# Side-chain swaps in a nanobody against ThiS

The target was the sulfur carrier protein ThiS from Vibrio.

Target sequence: MSEIHIIINEQSQRVNAGASLKNIIQQFSLPEVGCVFAINNTVVPRSDWPTTCLNEGDAISLFQAIAGG

Starting nanobody, numbered sequentially along the chain: QVQLVESGGGLVQAGGSLRLSCAASGFTLPPSDMAWFRRAPGKEREFVAAISWSSGTTFYTDSVKGRFTISRDHAKNTVSLQMNSLRPEDTAVYYCAAFVRLSPNSPFDTLSYWGQGTRVTVSA

Modelled complex:
Amino acid sequence: MSEIHIIINEQSQRVNAGASLKNIIQQFSLPEVGCVFAINNTVVPRSDWPTTCLNEGDAISLFQAIAGG
Amino acid sequence: QVQLVESGGGLVQAGGSLRLSCAASGFTLPPSDMAWFRRAPGKEREFVAAISWSSGTTFYTDSVKGRFTISRDHAKNTVSLQMNSLRPEDTAVYYCAAFVRLSPNSPFDTLSYWGQGTRVTVSA
């Protein structure tokens, strides 16, 4: 069973090969409500999170729409 | 303290152009990303565009790709949104946002800062 390296907020993270964006969000406890996720330069709508799989070297960017403080 | 001040909004006919600007001040560390969001009447705030402050990598929601261009100016601490081929559905209050990472050891901890918004109205 292999792992791949992806980048989240400019830091490398190891995840299982075949992981979906939904899996990554859950694994790292990333916020979901009011959030926009992009893989590389492509925004991934929420409905696509469970079916969008990551590849070696993919970069995830997160933008929160709800003001934090 | 951090302040974001948007400008450039107004009334424009469909097919027209506007350029929004956001002046940032009060940051002790540079933001990781700056973005534009918008809120149409009766709707939730939605993402429009973002730019990485360091790399210049840009992100756009599908409905604005090819029409809007986000840019940054490090010297002026500004982010701009060039909006071309405007449509009535682009009518909204546009908000500038900045995202600051709190720690490199906690890459998922970020703060968001928001401006007061600038109104854009696109008439048919």
């Amino acid at each position: 069973m292999s792992e791949i390296h992806i980048i989240i907020n400019e830091q490398s993270q190891r995840v299982n090969a075949g992981a979906s964006l939904k899996n990554i969000i859950q694994q790292f406890s990333l916020p979901e409500v009011g959030c926009v996720f992009a893989i590389n330069n492509t925004v991934v709508p929420r409905s696509d999170w469970p079916t969008t799989c990551l590849n070696e070297g993919d970069a995830i960017s997160l933008f929160q729409a709800i003001a934090g403080g | 303290q951090v302040q974001l001040v948007e400008s450039g909004g107004g009334l424009v006919q469909a097919g027209g152009s506007l350029r929004l600007s956001c002046a940032a001040s009060g940051f002790t560390l540079p933001p990781s990303d700056m973005a534009w969001f918008r809120r149409a009447p009766g709707k939730e705030r939605e993402f429009v565009a973002a730019i990485s402050w360091s790399s210049g990598t840009t992100f756009y929601t599908d409905s604005v790709k090819g029409r809007f261009t986000i840019s940054r100016d490090h010297a002026k601490n500004t982010v701009s949104l060039q909006m071309n081929s405007l449509r009535p559905e682009d009518t909204a209050v546009y908000y500038c946002a900045a995202f600051v990472r709190l720690s490199p050891n906690s890459p998922f901890d970020t703060l968001s800062y928001w401006g007061q918004g600038t109104r854009v109205t696109v008439s048919a």

All structures here were computed rather than measured, as was every verdict on whether a swap strengthened, weakened or maintained binding.

## CDR1, CDR3 and the surface around target Phe63

The first design made the swap D33L in CDR1. The starting nanobody could not be placed reliably on ThiS, so Asp33 had no assignable contacts. The swap underperformed in silico and was dropped. Placement remained uncertain with leucine, leaving no structural explanation.

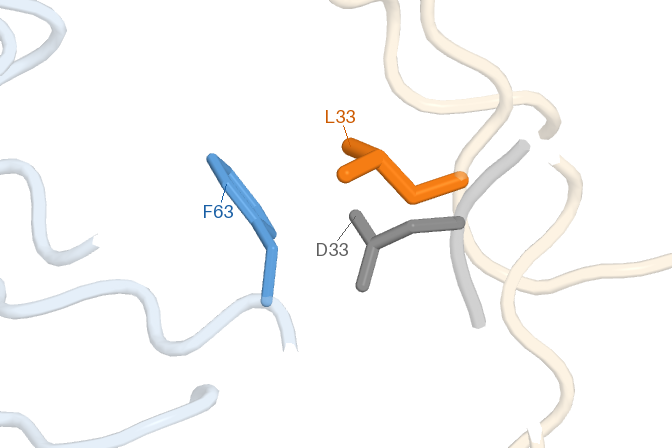
D33L near target Phe63, with the old side chain in gray, the new one in orange and the target in blue. Throughout, dashed lines are the polar contacts of just the one model drawn; the description keeps to bonds found in a majority of the models.

F99Y changed Phe99 in CDR3, whose contacts were likewise unknown. This design was predicted to bind more tightly and became the best design so far. The nanobody now took up a defined position, with Tyr99 lying against target Phe63 and Gln64 and hydrogen-bonding to the Gln64 backbone. The added hydroxyl probably supplied an anchor that phenylalanine could not.

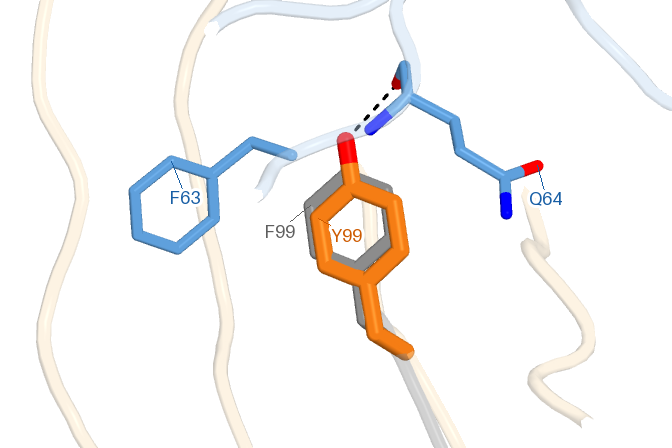
F99Y with target Phe63 and Gln64.

Next came D33L+T58N+Y99Q. Asp33 had rested against target Phe63, the backbone of Thr58 in CDR2 had bonded to target Asn41, and Tyr99 had made the contacts just described. The combination outperformed the tyrosine design in silico, and all three swaps were carried forward.

Gln99 hydrogen-bonded to the backbone of target Leu62 and Gln64 while still touching Phe63. Leu33 also met that ring, whereas Asn58 only grazed target Asn41. Binder Ala35 and Ala97 took over from Phe47, Ala50 and Phe59 around the ring, and Pro107 reached target Gln13. Glutamine's amide suits an exposed strand backbone, and leucine suits an aromatic neighbor, but no single swap can be credited, especially as D33L alone had fared worse in the starting nanobody.

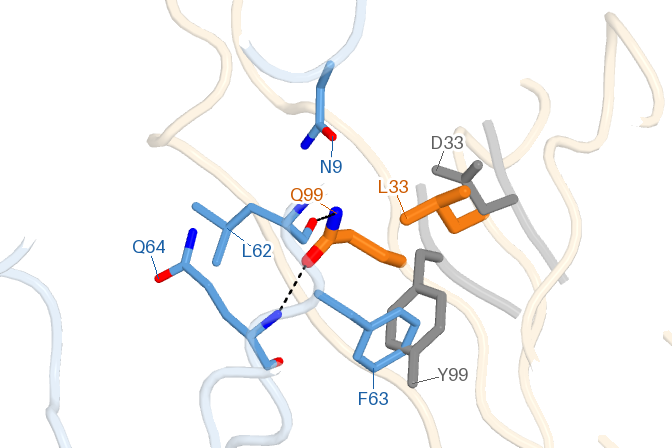
Y99Q and D33L with target Asn9, Leu62, Phe63 and Gln64.

S112L replaced a CDR3 serine that hydrogen-bonded to the backbone of target Gln64. By the model, this design was far less likely to bind, so serine stayed. No reliable arrangement of the complex emerged. Leucine has no hydroxyl, and this version of the interface may have depended on that bond or lacked room for leucine's shape.

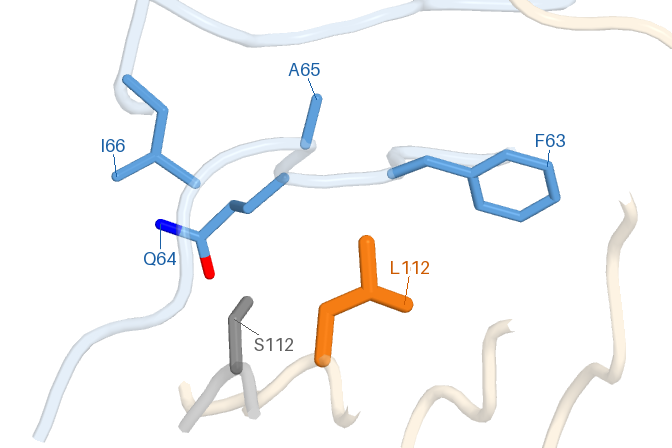
S112L with target Phe63, Gln64, Ala65 and Ile66.

A98V enlarged a CDR3 residue that only brushed target Phe63. Predicted binding fell sharply, and the swap was discarded. Val98 made no closer contact, while binder Pro107 lost target Ile8 and Gln13, and binder Phe108 also lost Gln13. The branched side chain probably disturbed the loop's shape.

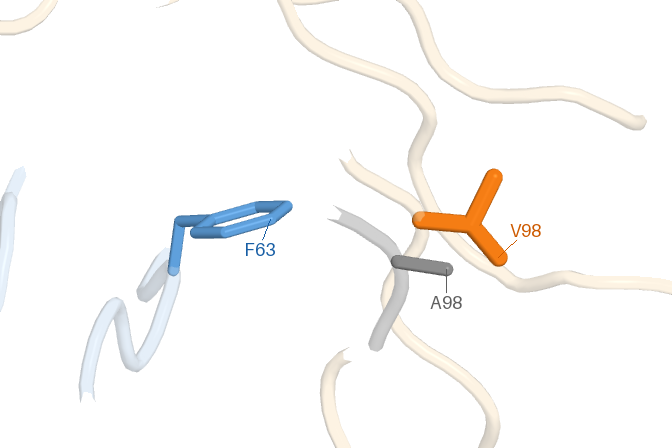
A98V beside target Phe63.

## CDR2 near target Asn9, Glu10 and Ser61

S52H altered a CDR2 serine that made only glancing contact with target Glu10. It outperformed the best design so far by a wide margin in silico and took its place. His52 settled against target Asn9, Glu10 and Ser61 and hydrogen-bonded to Ser61, although binder Ser112 lost its bond to the target backbone. The imidazole ring apparently filled a polar site that serine was too short to span.

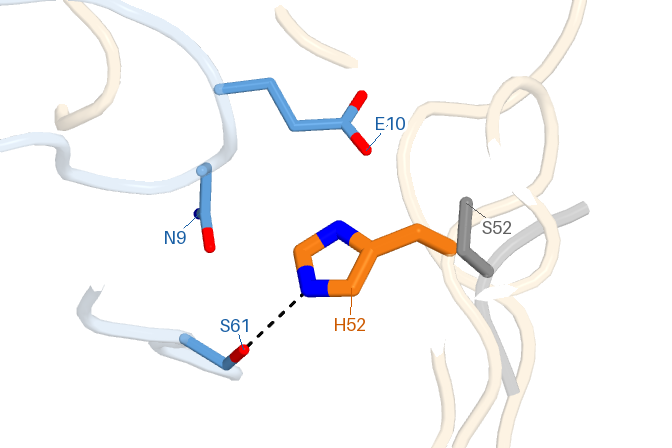
S52H with target Asn9, Glu10 and Ser61.

H52R then exchanged that histidine, with its ring contacts and bond to target Ser61, for arginine. The design was predicted to bind much more weakly, and His52 was retained. The nanobody no longer had a well-defined position. Despite the negative charge of target Glu10 nearby, arginine was probably too long and flexible to substitute for a compact ring.

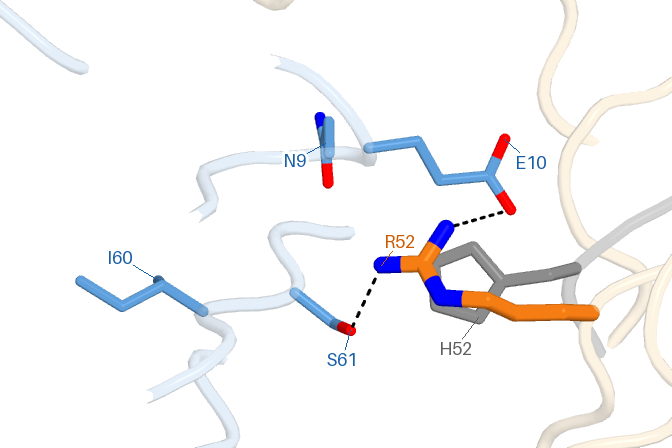
H52R with target Asn9, Glu10, Ile60 and Ser61.

## CDR3 beside target Gln64

S112I revisited Ser112, which by now only skimmed target Gln64, Ile66 and Ala67. Predicted binding was about the same, and the swap was not adopted. Ile112 leaned on target Phe63 without evident benefit. The contrast with S112L may reflect isoleucine's different shape, or the fact that serine no longer had a hydrogen bond to lose.

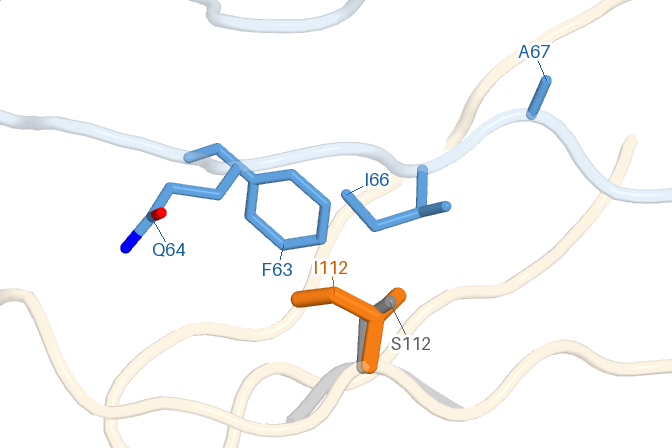
S112I with target Phe63, Gln64, Ile66 and Ala67.

T110V removed the hydroxyl of Thr110, a hydrogen-bond partner of target Gln64. The design performed comparably in silico, so threonine stayed. The similarly shaped valine kept contact with that glutamine, and binder Ser112 regained its bond to the Gln64 backbone, perhaps offsetting the loss.

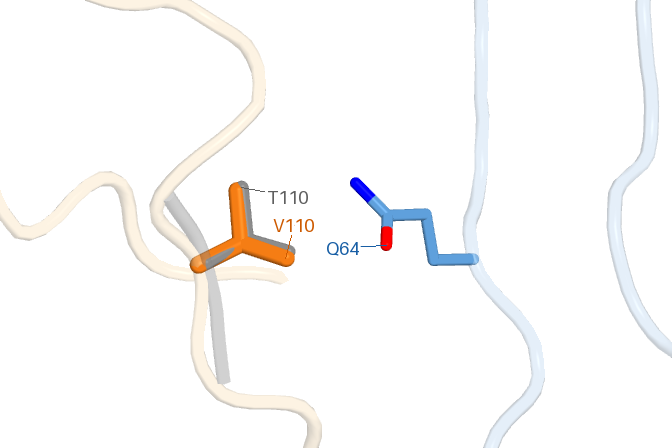
T110V beside target Gln64.

## CDR3 near target Ile8, Gln11 and Gln13

H52R+L102R+P107I combined swaps in two loops. His52 had occupied the site at target Ser61, Leu102 had no persistent partner, and Pro107 had lain against target Ile8 and Gln13. The model rated this design far less likely to bind, and it was set aside. No dependable complex formed. H52R alone had done similar damage, so little can be concluded about the other two swaps.

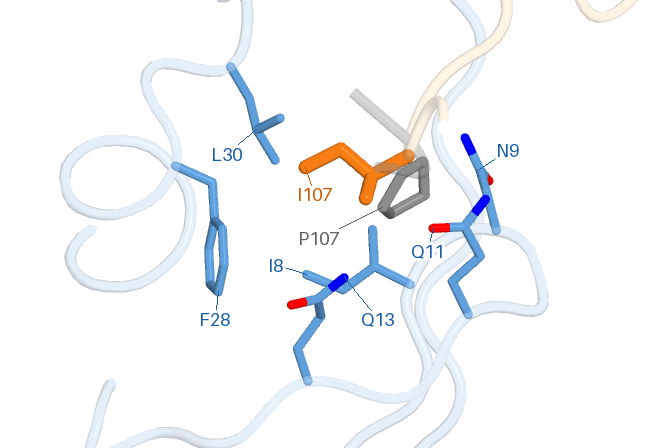
P107I with target Ile8, Gln11, Gln13, Phe28 and Leu30.

P107Y put an aromatic side chain where proline had met target Ile8 and Gln13. It underperformed in silico and was not kept. Tyr107 contacted target Gln11 instead, while binder Pro104 lost its bond to Gln11, His52 its packing against target Ser61, and Phe108 its contact with target Phe28. New backbone bonds from binder Asn58 and Tyr60 to the target's Asn41 and Val43 region did not compensate. The bulky ring seems to have shifted the nanobody's seating.

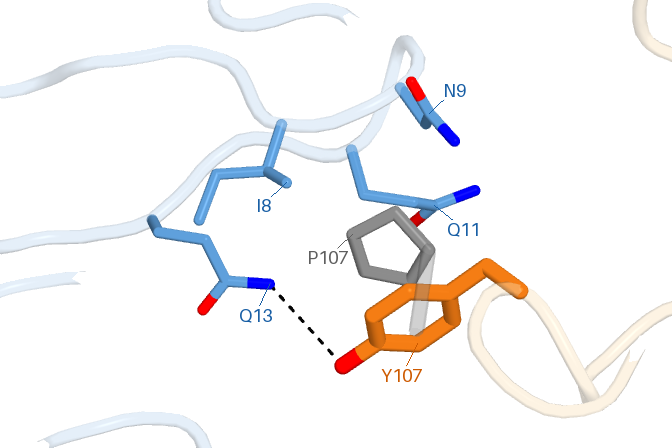
P107Y with target Ile8, Asn9, Gln11 and Gln13.

P107A replaced the same proline, and its contacts with target Ile8 and Gln13, with something smaller. Computed binding hardly moved, and Pro107 remained. Ala107 made a backbone hydrogen bond to target Gln11, suggesting that modest size mattered more here than the proline ring itself.

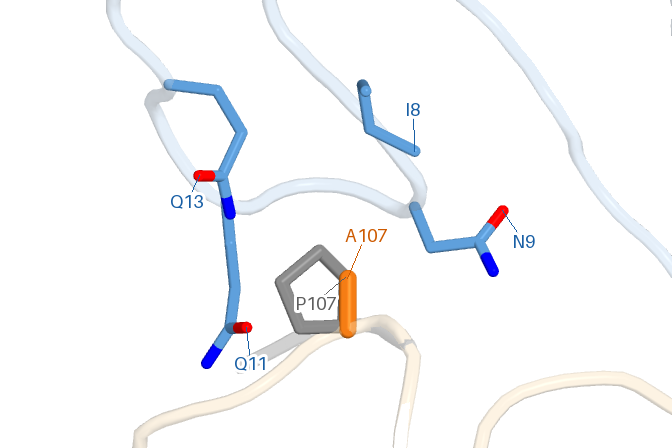
P107A with target Ile8, Asn9, Gln11 and Gln13.

## Loop contacts across the target's strands and turns

L33M+T57I+F59S changed Leu33 on target Phe63, Thr57 at the fringe of target Asn41, and CDR2's Phe59, which covered target Ala38, Asn41 and Ser61. Binding was predicted to be much weaker, so none of the swaps was kept. Met33 still met the target phenylalanine and Ile57 stayed peripheral, but Ser59 retained only target Asn41. CDR2 gained hydrogen bonds, while binder Pro104 and Pro107 lost their hold on the target. Removing the aromatic ring at position 59 is a plausible cause, though it was not isolated.

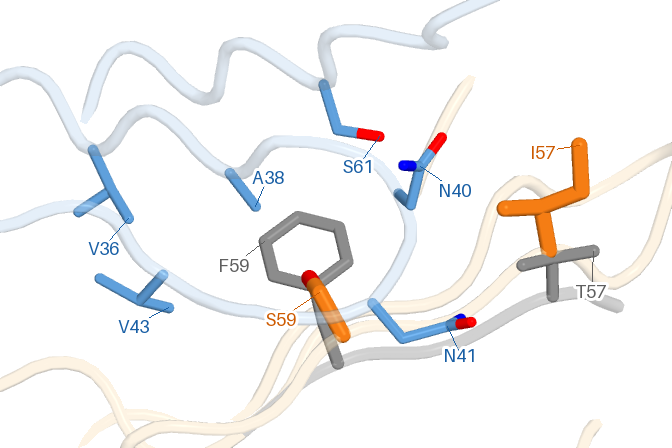
F59S and T57I with target Ala38, Asn40, Asn41 and Ser61.

L33Y+H52R+Q99I replaced the leucine on target Phe63, the histidine at target Ser61 and the glutamine bonded to the target's strand backbone. The design underperformed badly in silico and was rejected. It could not be positioned with confidence. Isoleucine cannot reproduce glutamine's side-chain hydrogen bonds, and tyrosine may have crowded its site, but H52R could account for the result by itself.

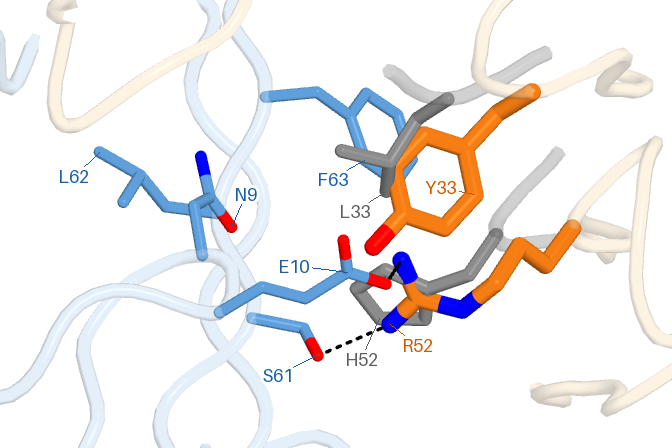
H52R and L33Y with target Asn9, Glu10, Ser61, Leu62 and Phe63.

S55T added a methyl group to a CDR2 serine that hydrogen-bonded to target Glu10. By the model, binding was about as likely as before, and serine was retained. Thr55 preserved the bond, and binder Ser54 formed another to the same glutamate. Either hydroxyl side chain appeared adequate.

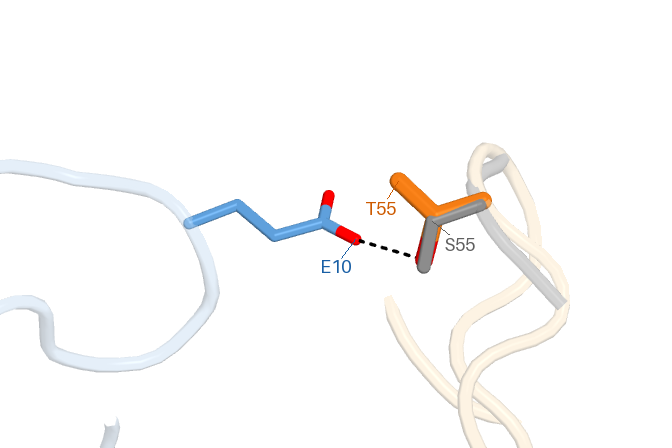
S55T beside target Glu10.

R101T shortened a CDR3 arginine that hydrogen-bonded to target Gln11. Predicted affinity was essentially unchanged, leaving the best design so far in place. Thr101 scarcely reached that glutamine, and binder Pro104 lost its backbone bond to it. These bonds probably contributed little, as is common where water can replace a polar partner.

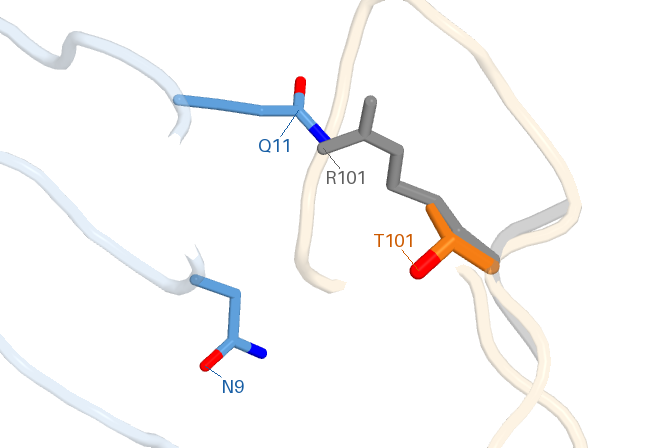
R101T with target Asn9 and Gln11.

F59A+N105R+S106G altered Phe59, which lay across target Ala38, Asn41 and Ser61, along with two CDR3 residues. Asn105 had bonded through its backbone to target Gln11, which Ser106 touched lightly. The design fell far behind in silico and was dropped. Ala59 reached only target Asn41, and neither Arg105 nor Gly106 held a lasting contact. Binder Asn58 and Tyr60 gained bonds to target Asn41, but Pro107 lost target Gln13, and Phe108 lost target Leu62 and Gln64. Loss of the Phe59 ring was again a suspect, although the CDR3 swaps may also have unsettled their loop.

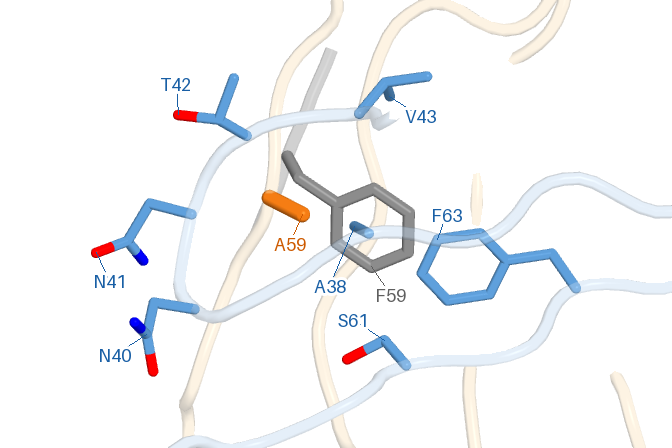
F59A with target Ala38, Asn41, Val43, Ser61 and Phe63.

## The whole interface

The best design overall carried D33L+S52H+T58N+F99Q. It was predicted to bind far more tightly than the starting nanobody, with a confidently modelled interface.

Final sequence: QVQLVESGGGLVQAGGSLRLSCAASGFTLPPSLMAWFRRAPGKEREFVAAIHWSSGTNFYTDSVKGRFTISRDHAKNTVSLQMNSLRPEDTAVYYCAAQVRLSPNSPFDTLSYWGQGTRVTVSA

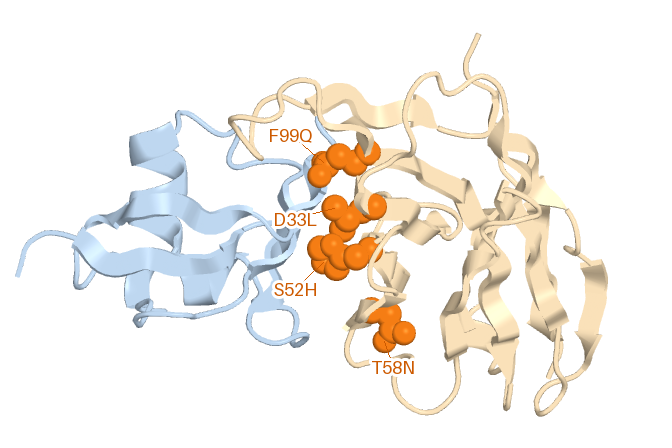
The final complex, with the target in pale blue, the binder in pale orange and the side chains that differ from the start as orange spheres.

The predictions favor a nonpolar surround for target Phe63, supplied here by binder Leu33, Ala35, Phe37 and Ala97. Beside it, they favor a side chain at position 99 that can hydrogen-bond to the target's strand backbone, as glutamine did. At position 52 they favor a compact polar ring, with histidine giving the clearest gain from a single swap.

Aromatic residues completed the modelled interface: binder Phe108 against target Ile8, Phe28, Leu30 and Leu62, and framework Phe47 against target Val36 and Val43. Binder Phe59 also looks worth keeping, although that evidence came only from combined swaps. With His52 present, positions 55, 101, 110 and 112 accepted the replacements tried without improving.

The predictions argue against arginine at 52, valine at 98 and tyrosine at 107, and against leucine at 112 in the one background tested. They favor keeping positions 98 and 107 small, and preserving the packing across the target's strands over adding hydrogen bonds at the rim.